Client: The target is a bacterial DUF4160 domain-containing protein. Which part of its surface does this antibody Fv cover?

Target: MVLGFNHNVRYRDEIFHVQTEDSGIDHPHFITLLFKGGVILCSKKTSYADILKTENLHAVVEELMKEQHKEMMRRLKSGEFDDRAFPSGKTL

Starting design: VH: EVQLVQSGAEVKKPGASVKVSCKASGYIFTSSQMHWVRQAPGQGLEWIGGINPANLQPIYRRKFQGRVTMTADTSTSTVYMELSSLRSEDTAVYYCARMKLAAFHYWGQGTLVTVSS VL: DVQVTQSPSSLSASVGDRVTITCRSSQSLRGPDGTDFLSWYLHKPGKAPQLLIYEVSLRASGVPDRFSGSGSGTDFTLTISSLQPEDFATYYCMQRAAMSSTFGQGTKVEIK

The predicted pose of the binder on its target:
Amino acid sequence: MVLGFNHNVRYRDEIFHVQTEDSGIDHPHFITLLFKGGVILCSKKTSYADILKTENLHAVVEELMKEQHKEMMRRLKSGEFDDRAFPSGKTL
Amino acid sequence: EVQLVQSGAEVKKPGASVKVSCKASGYIFTSSQMHWVRQAPGQGLEWIGGINPANLQPIYRRKFQGRVTMTADTSTSTVYMELSSLRSEDTAVYYCARMKLAAFHYWGQGTLVTVSS
Amino acid sequence: DVQVTQSPSSLSASVGDRVTITCRSSQSLRGPDGTDFLSWYLHKPGKAPQLLIYEVSLRASGVPDRFSGSGSGTDFTLTISSLQPEDFATYYCMQRAAMSSTFGQGTKVEIK
Repeated sequence: MVLGFNHNVRYRDEIFHVQTEDSGIDHPHFITLLFKGGVILCSKKTSYADILKTENLHAVVEELMKEQHKEMMRRLKSGEFDDRAFPSGKTL
Repeated sequence: EVQLVQSGAEVKKPGASVKVSCKASGYIFTSSQMHWVRQAPGQGLEWIGGINPANLQPIYRRKFQGRVTMTADTSTSTVYMELSSLRSEDTAVYYCARMKLAAFHYWGQGTLVTVSS
Repeated sequence: DVQVTQSPSSLSASVGDRVTITCRSSQSLRGPDGTDFLSWYLHKPGKAPQLLIYEVSLRASGVPDRFSGSGSGTDFTLTISSLQPEDFATYYCMQRAAMSSTFGQGTKVEIK
């Protein structure tokens, strides 16, 4: 099980949180969550079931998680979530 | 081993406030959100809110907005929930729970709060 | 807030019975890349709740394989294939929607 990644990200004077967690080999996947406050703005789930037998599985999964984590931060900073992150007050 | 240890039972009068603590160990405290769930006698589980210790930002269920405050002390790995303007219907067992993978994988032992005149 | 409703509210069963509990949400806010964040819990008086199933169908660590979860969208099911004496408890579904977490009202499974 990879320890995962966890960063606060400042964007447009607000603090967001990006979190990537590994479920372990019993259910081989990891999930990246983007938060504003306690609200989930986006999630990304990636399976690694197809590579369970690869050499250095832990290191491979860690690298995949790191790239997904960084990509979520880039998606935030590109403005992809601006409508949901800075709404007019409409309900979800 | 992940452990969540809560403060002891409380007896309060209507109109008072209560502050329940939840001390976490066995993981990186700032890696997970901590949430609070209660169960009143004869009732189901009720989510109250949560706090992210990494940035100290809380979220509260709308029903509790204005009466609840959640805080965290990273130096002691402890989360607090304070509920004010207590009523008899606030009598319940209050649980802290660690959220992982968007589910409550670990729970505290519970804290009974009794509100009576 | 997203509401979840369980059915039935209670049931009576014998050891060995197959038990099915359903959970319906008022809406699902699955994002484009999202997962349905629905989980199931077991709760006995005097004890902390216990996670059984997360992400609809994934058994938590140490949970026996007689417990299974299924569903998608707004309709979800917990199944106990052969009820054991320790399974008499109240069961809750929970949805972690975009804004909040919401438990169902619970299903009490009682000995017949």

Consultant: A face of strands, including target Glu21, Ile31, Ile40, Ser43 and Lys45, plus loops carrying Ser23, His27, Gly37 and Gly38. Numbering runs sequentially along each chain, without an antibody scheme. All structures and binding effects here are computed predictions, not laboratory measurements. Each variant is compared with the parent, the best design so far.

Client: Does heavy-chain Ala54→Asn/Leu101→Asn with light-chain Asp33→Gln make the association less stable?

Consultant: Yes, far less stable in the prediction. Heavy-chain Asn101 gains a hydrogen bond to target Ser23 but loses leucine's packing against Glu21 and Ser23. Heavy-chain Asn54 trades a backbone bond to target Asn8 for contact with Asn6 and His17, while light-chain 33 stays peripheral. Lost hydrophobic packing may matter, though no change is isolated.

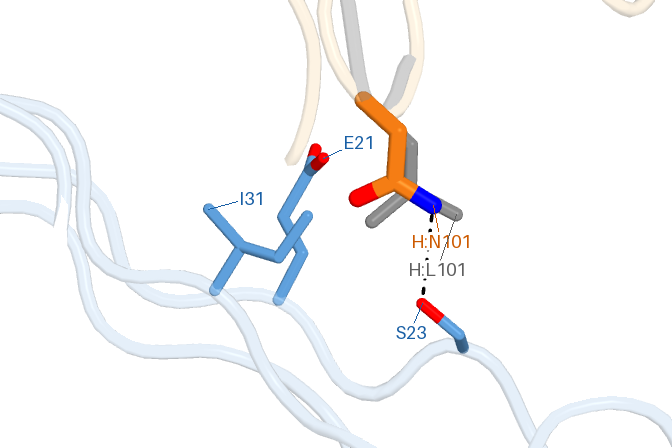
Heavy-chain Leu101→Asn, old side chain gray and new orange, with target Glu21, Ser23 and Ile31 in blue. Throughout, dashed lines are the polar contacts of just the one model drawn; the description keeps to bonds found in a majority of the models.

Client: How does heavy-chain Ile59→Tyr/Leu101→His with light-chain Thr35→Tyr affect binding strength?

Consultant: Predicted strength falls sharply. Heavy-chain His101 keeps leucine's contacts and adds a hydrogen bond to target Ser23, and the tyrosines add packing on target Gly37 and Lys45. These contacts don't explain the loss, though burying a polar ring could be costly.

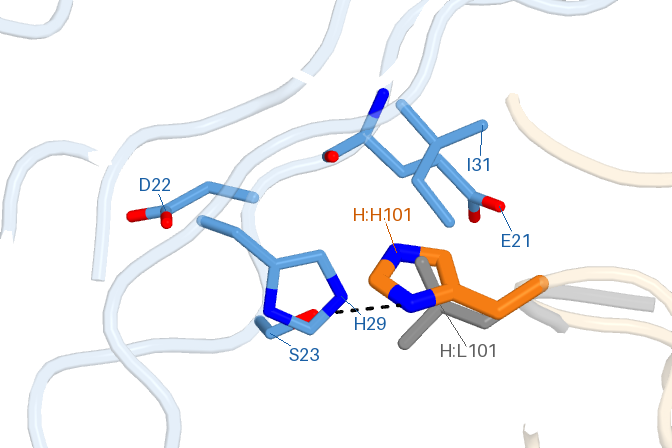
Heavy-chain Leu101→His with target Glu21, Ser23 and Ile31.

Client: What affinity change is expected for heavy-chain Asn55→His with light-chain Asp33→Asn/Tyr54→Gly?

Consultant: A large predicted decrease. Heavy-chain His55 settles against target Asn8 and His17, and light-chain 33 remains marginal. However, light-chain Gly54 has no ring to rest on target His27, and neighbouring Glu55 stops packing against target His29, which plausibly loosens this edge.

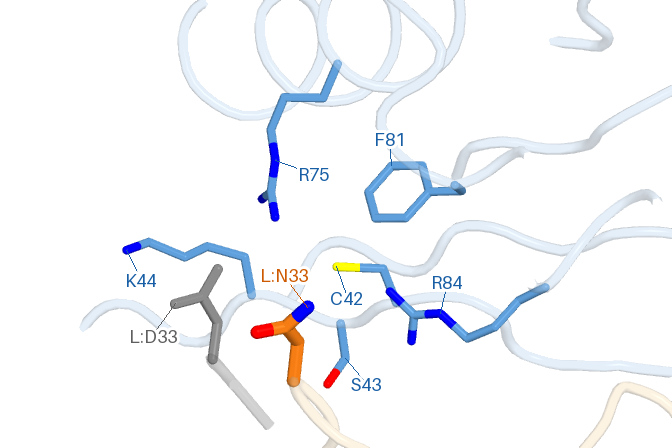
Light-chain Asp33→Asn with target Cys42, Ser43, Lys44 and Arg75.

Client: Predict the consequence of heavy-chain Gln33→Ile/Ala54→Phe/Pro58→Thr for target engagement.

Consultant: Little or no change is expected. Heavy-chain Phe54 spreads over target Asn6, His7, Asn8 and His17 but gives up the backbone bond to Asn8. Heavy-chain Ile33 meets target Phe35 as glutamine does, and heavy-chain 58 stays off the interface.

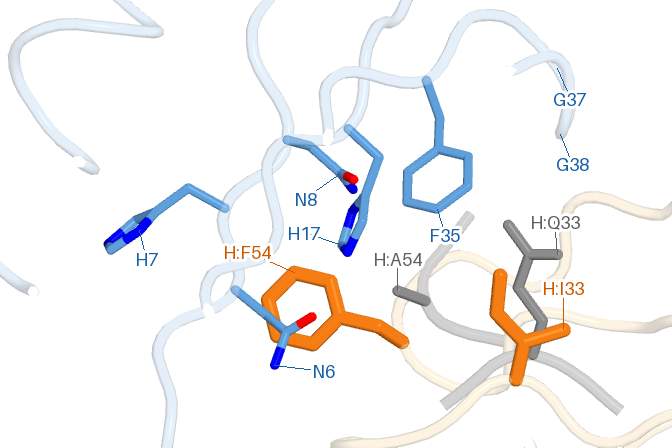
Heavy-chain Gln33→Ile/Ala54→Phe with target Asn6, His7, Asn8, His17 and Phe35.

Client: Explain briefly how heavy-chain Gln33→Ile alone changes binding.

Consultant: It erodes predicted binding. This time isoleucine loses target Phe35 and only grazes His17, while light-chain Met99 slips off target Val39. Its companions in the previous variant may compensate for it.

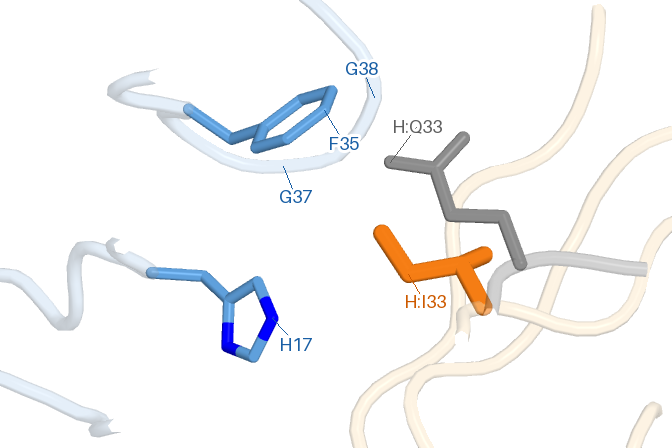
Heavy-chain Gln33→Ile with target His17 and Phe35.

Client: Does light-chain Thr35→Glu/Glu55→Thr/Arg59→Asn bind more strongly than the parent?

Consultant: No, modelled binding weakens greatly. Light-chain Thr55 loses glutamate's salt bridge to target Lys45 and hydrogen bond to His29. Light-chain Glu35 lies against that lysine without restoring the bridge, and light-chain Asn59 keeps the backbone bond to target His27. The missing charge pair is a likely contributor.

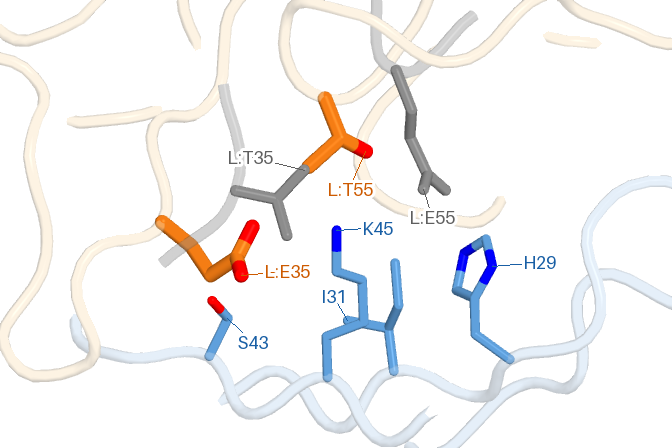
Light-chain Thr35→Glu/Glu55→Thr with target His29, Ile31, Ser43 and Lys45.

Client: Does light-chain Gly31→Lys/Met99→Gly/Ser100→Glu make the association less stable?

Consultant: No, it is predicted to become far more stable, and this variant becomes the parent. Light-chain Lys31 now brushes target Ser43, light-chain Gly99 gives up methionine's packing on target Val39, and light-chain 100 still makes no lasting contact. These contacts don't account for the gain; the loops may sit more favorably.

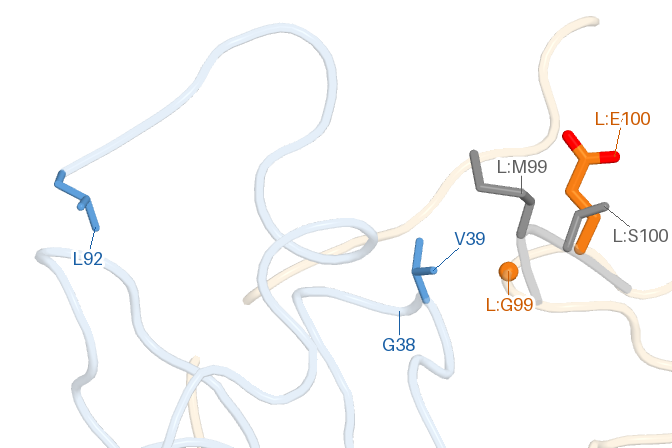
Light-chain Met99→Gly/Ser100→Glu with target Gly38 and Val39.

Client: What is the impact of heavy-chain Ala54→Phe/Met99→Asp with light-chain Ala98→Thr on binding strength?

Consultant: Computed strength is essentially unaffected. Heavy-chain Phe54 again swaps its backbone bond for broader packing around target Asn8, and heavy-chain 99 still only skims target Glu21. Light-chain Thr98 loses the backbone bond to target Ile40. Gains and losses may cancel.

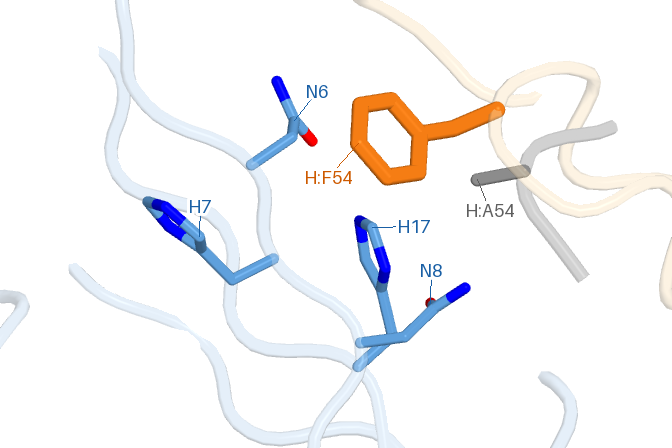
Heavy-chain Ala54→Phe with target Asn6, His7, Asn8 and His17.

Client: What is the expected affinity change for heavy-chain Ser31→Tyr/Leu101→Ile with light-chain Leu58→Thr?

Consultant: A steep decrease is expected. Heavy-chain Ile101 loses the backbone bond to target Glu21 and the packing on Ser23, so side-chain shape may matter as well as hydrophobicity. Heavy-chain Tyr31 gains contacts with target Asn6 and Gln19, and light-chain Thr58 stays on target His27. Packing on target Phe35 and Gly37 also suffers, leaving the cause uncertain.

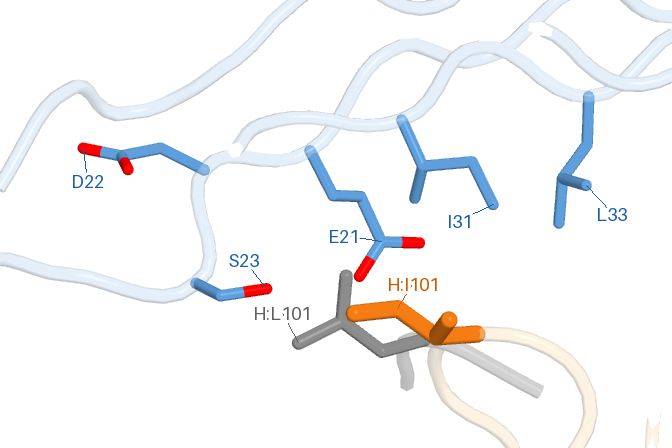
Heavy-chain Leu101→Ile with target Glu21, Ser23 and Ile31.

Client: What do you predict for engagement with heavy-chain Ile59→Glu and light-chain Asp33→Leu/Leu58→Asn?

Consultant: Predicted engagement stays about the same. The parent's light-chain Asp33 hydrogen-bonds to target Ser43 and the backbone of Lys44 and Lys45; leucine instead rests on target Ile40 and bonds to Ser43 through its own backbone. Light-chain Asn58 adds a hydrogen bond to target His27, perhaps compensating, and heavy-chain Glu59 stays against target Gly38.

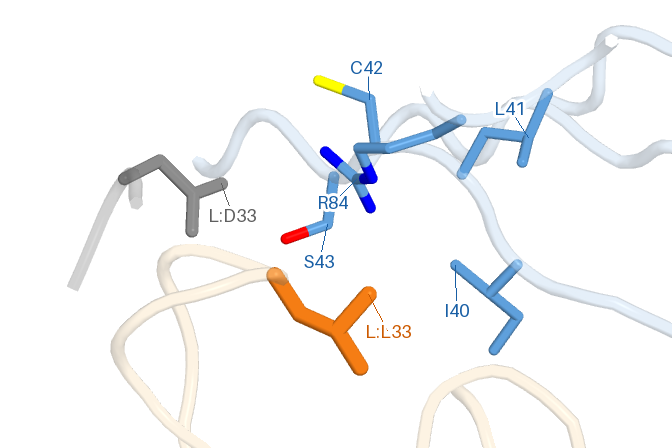
Light-chain Asp33→Leu, the old binder overlaid on the new pose, with target Ile40 and Ser43.

Client: How does light-chain Lys31→Phe change binding?

Consultant: It boosts predicted binding, and this variant becomes the parent. Where lysine hardly reaches target Ser43, phenylalanine packs against both Ser43 and Ile40. The ring probably helps by covering the isoleucine's nonpolar surface, a job less suited to a flexible, charged side chain.

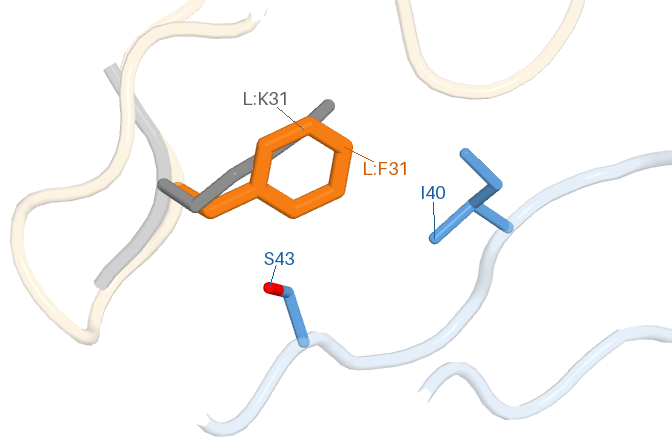
Light-chain Lys31→Phe with target Ile40 and Ser43.

Client: Does heavy-chain Asn55→Leu with light-chain Thr35→Asn/Arg96→Thr bind more strongly than this parent?

Consultant: No, predicted binding weakens. Heavy-chain Leu55 contacts target Asn8 and His17 but cannot make asparagine's hydrogen bond to Asn8. Light-chain Thr96 loses arginine's bond to the target Gly38 backbone and most contact with Ile40. Light-chain Asn35 engages target Ser43 and Lys45, apparently without making up the difference.

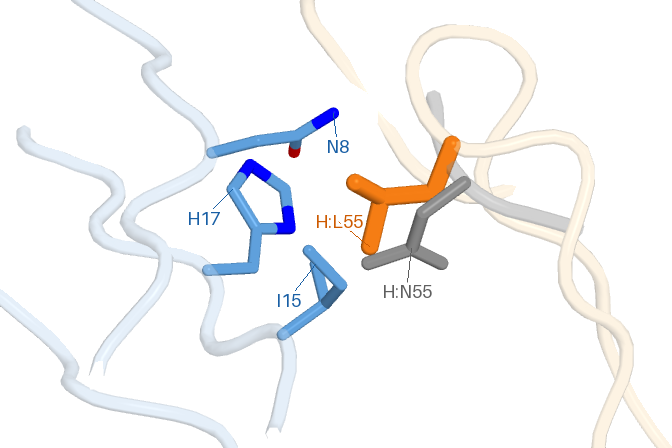
Heavy-chain Asn55→Leu with target Asn8, Ile15 and His17.

Client: Does heavy-chain Ser32→Thr with light-chain Arg59→Asn/Ala98→Leu destabilize the association?

Consultant: Yes, the modelled association is less stable. Light-chain Leu98 loses alanine's backbone pairing with target Ile40, and heavy-chain Gln57 lets go of target Gly37. The other changed residues keep similar contacts. Threonine at light-chain 98 loses that pairing in a neutral variant, so this loss may not be the whole explanation.

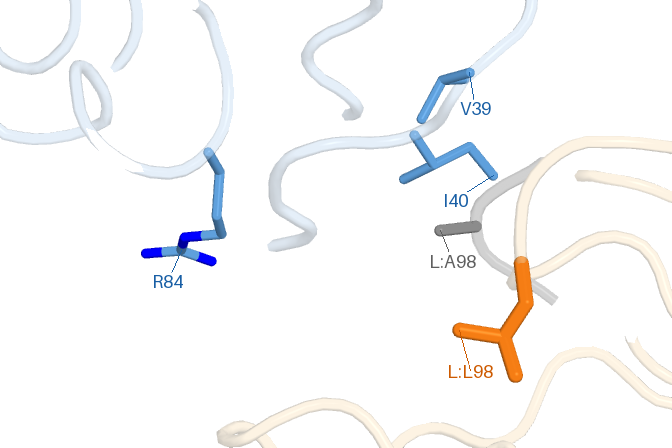
Light-chain Ala98→Leu with target Val39, Ile40 and Arg84.

Client: Identify the impact of heavy-chain Asn52→Gly on binding strength.

Consultant: Predicted strength decreases. The asparagine only grazes target His17, yet without it heavy-chain Gln33 leaves target Phe35, and heavy-chain Ala54 and Gln57 lose hydrogen bonds to target Asn8 and Gly37. Some new packing appears elsewhere, but glycine probably leaves the loop less well organized.

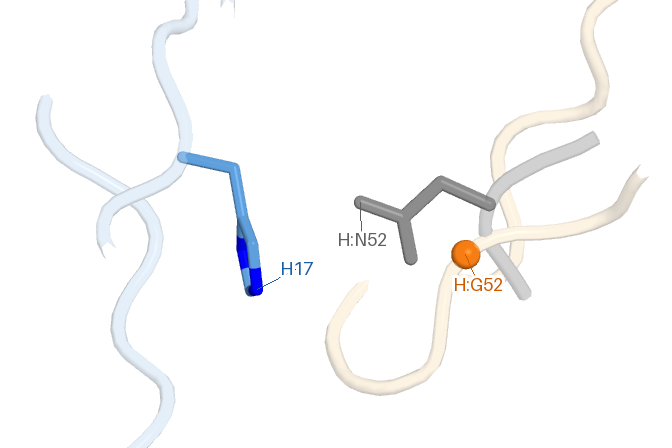
Heavy-chain Asn52→Gly with target His17.

Client: What affinity change should I expect from light-chain Leu58→Phe?

Consultant: None to speak of is predicted. The ring keeps leucine's contact with target His27 and extends to His29, so extra coverage here seems to add little.

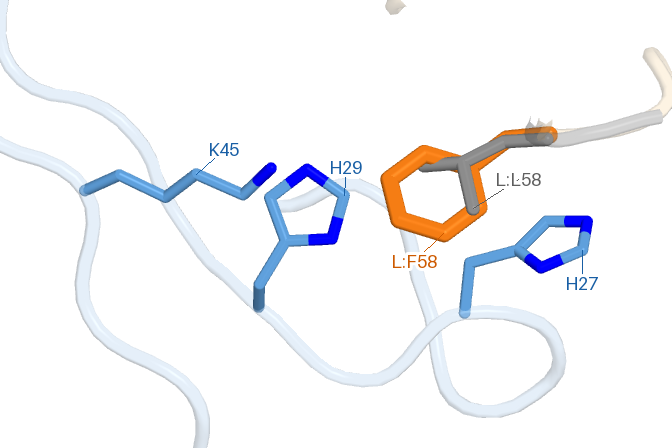
Light-chain Leu58→Phe with target His27, His29 and Lys45.

Client: Predict what light-chain Arg96→Trp does to engagement.

Consultant: Much weaker engagement is expected. Tryptophan still lies against target Ile40 but loses arginine's hydrogen bond to the Gly38 backbone. The bonds from light-chain Ala98 to target Ile40 and from heavy-chain Gln57 to target Gly37 also disappear. The rigid ring probably disturbs a network that slender arginine supports.

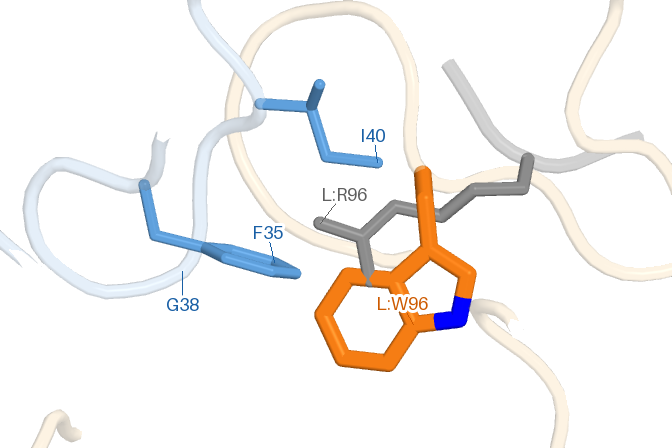
Light-chain Arg96→Trp with target Phe35, Gly38 and Ile40.

Client: Which design is best overall?

Consultant: The one carrying light-chain Gly31→Phe/Met99→Gly/Ser100→Glu. It is predicted to bind far better than the start, with a confidently modelled interface.

Final design: VH: EVQLVQSGAEVKKPGASVKVSCKASGYIFTSSQMHWVRQAPGQGLEWIGGINPANLQPIYRRKFQGRVTMTADTSTSTVYMELSSLRSEDTAVYYCARMKLAAFHYWGQGTLVTVSS VL: DVQVTQSPSSLSASVGDRVTITCRSSQSLRFPDGTDFLSWYLHKPGKAPQLLIYEVSLRASGVPDRFSGSGSGTDFTLTISSLQPEDFATYYCMQRAAGESTFGQGTKVEIK

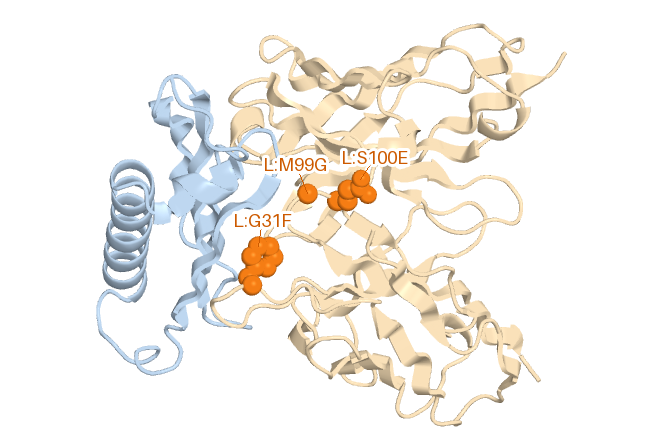
The final complex, target pale blue and binder pale orange, with side chains that differ from the start as orange spheres.

Client: What does this target want from a binder?

Consultant: The predictions favor nonpolar cover on its strands and hydrogen bonds to its exposed backbone. Single changes support aromatic light-chain Phe31 over target Ile40, light-chain Arg96 as a donor to target Gly38, heavy-chain Gln33 against target Phe35, and heavy-chain Asn52 as a likely loop support.

Combined changes suggest, less firmly, keeping heavy-chain Leu101 against target Glu21 and Ile31, aromatic light-chain Tyr54 on target His27, acidic light-chain Glu55 beside target Lys45, and a small residue at light-chain 98. Light-chain Gly99 and Glu100 belong to the favored design, though their separate effects are unknown.

Avoid polar or beta-branched replacements at heavy-chain 101, a bulky ring at light-chain 96, and stripping a side chain merely because it hardly touches the target.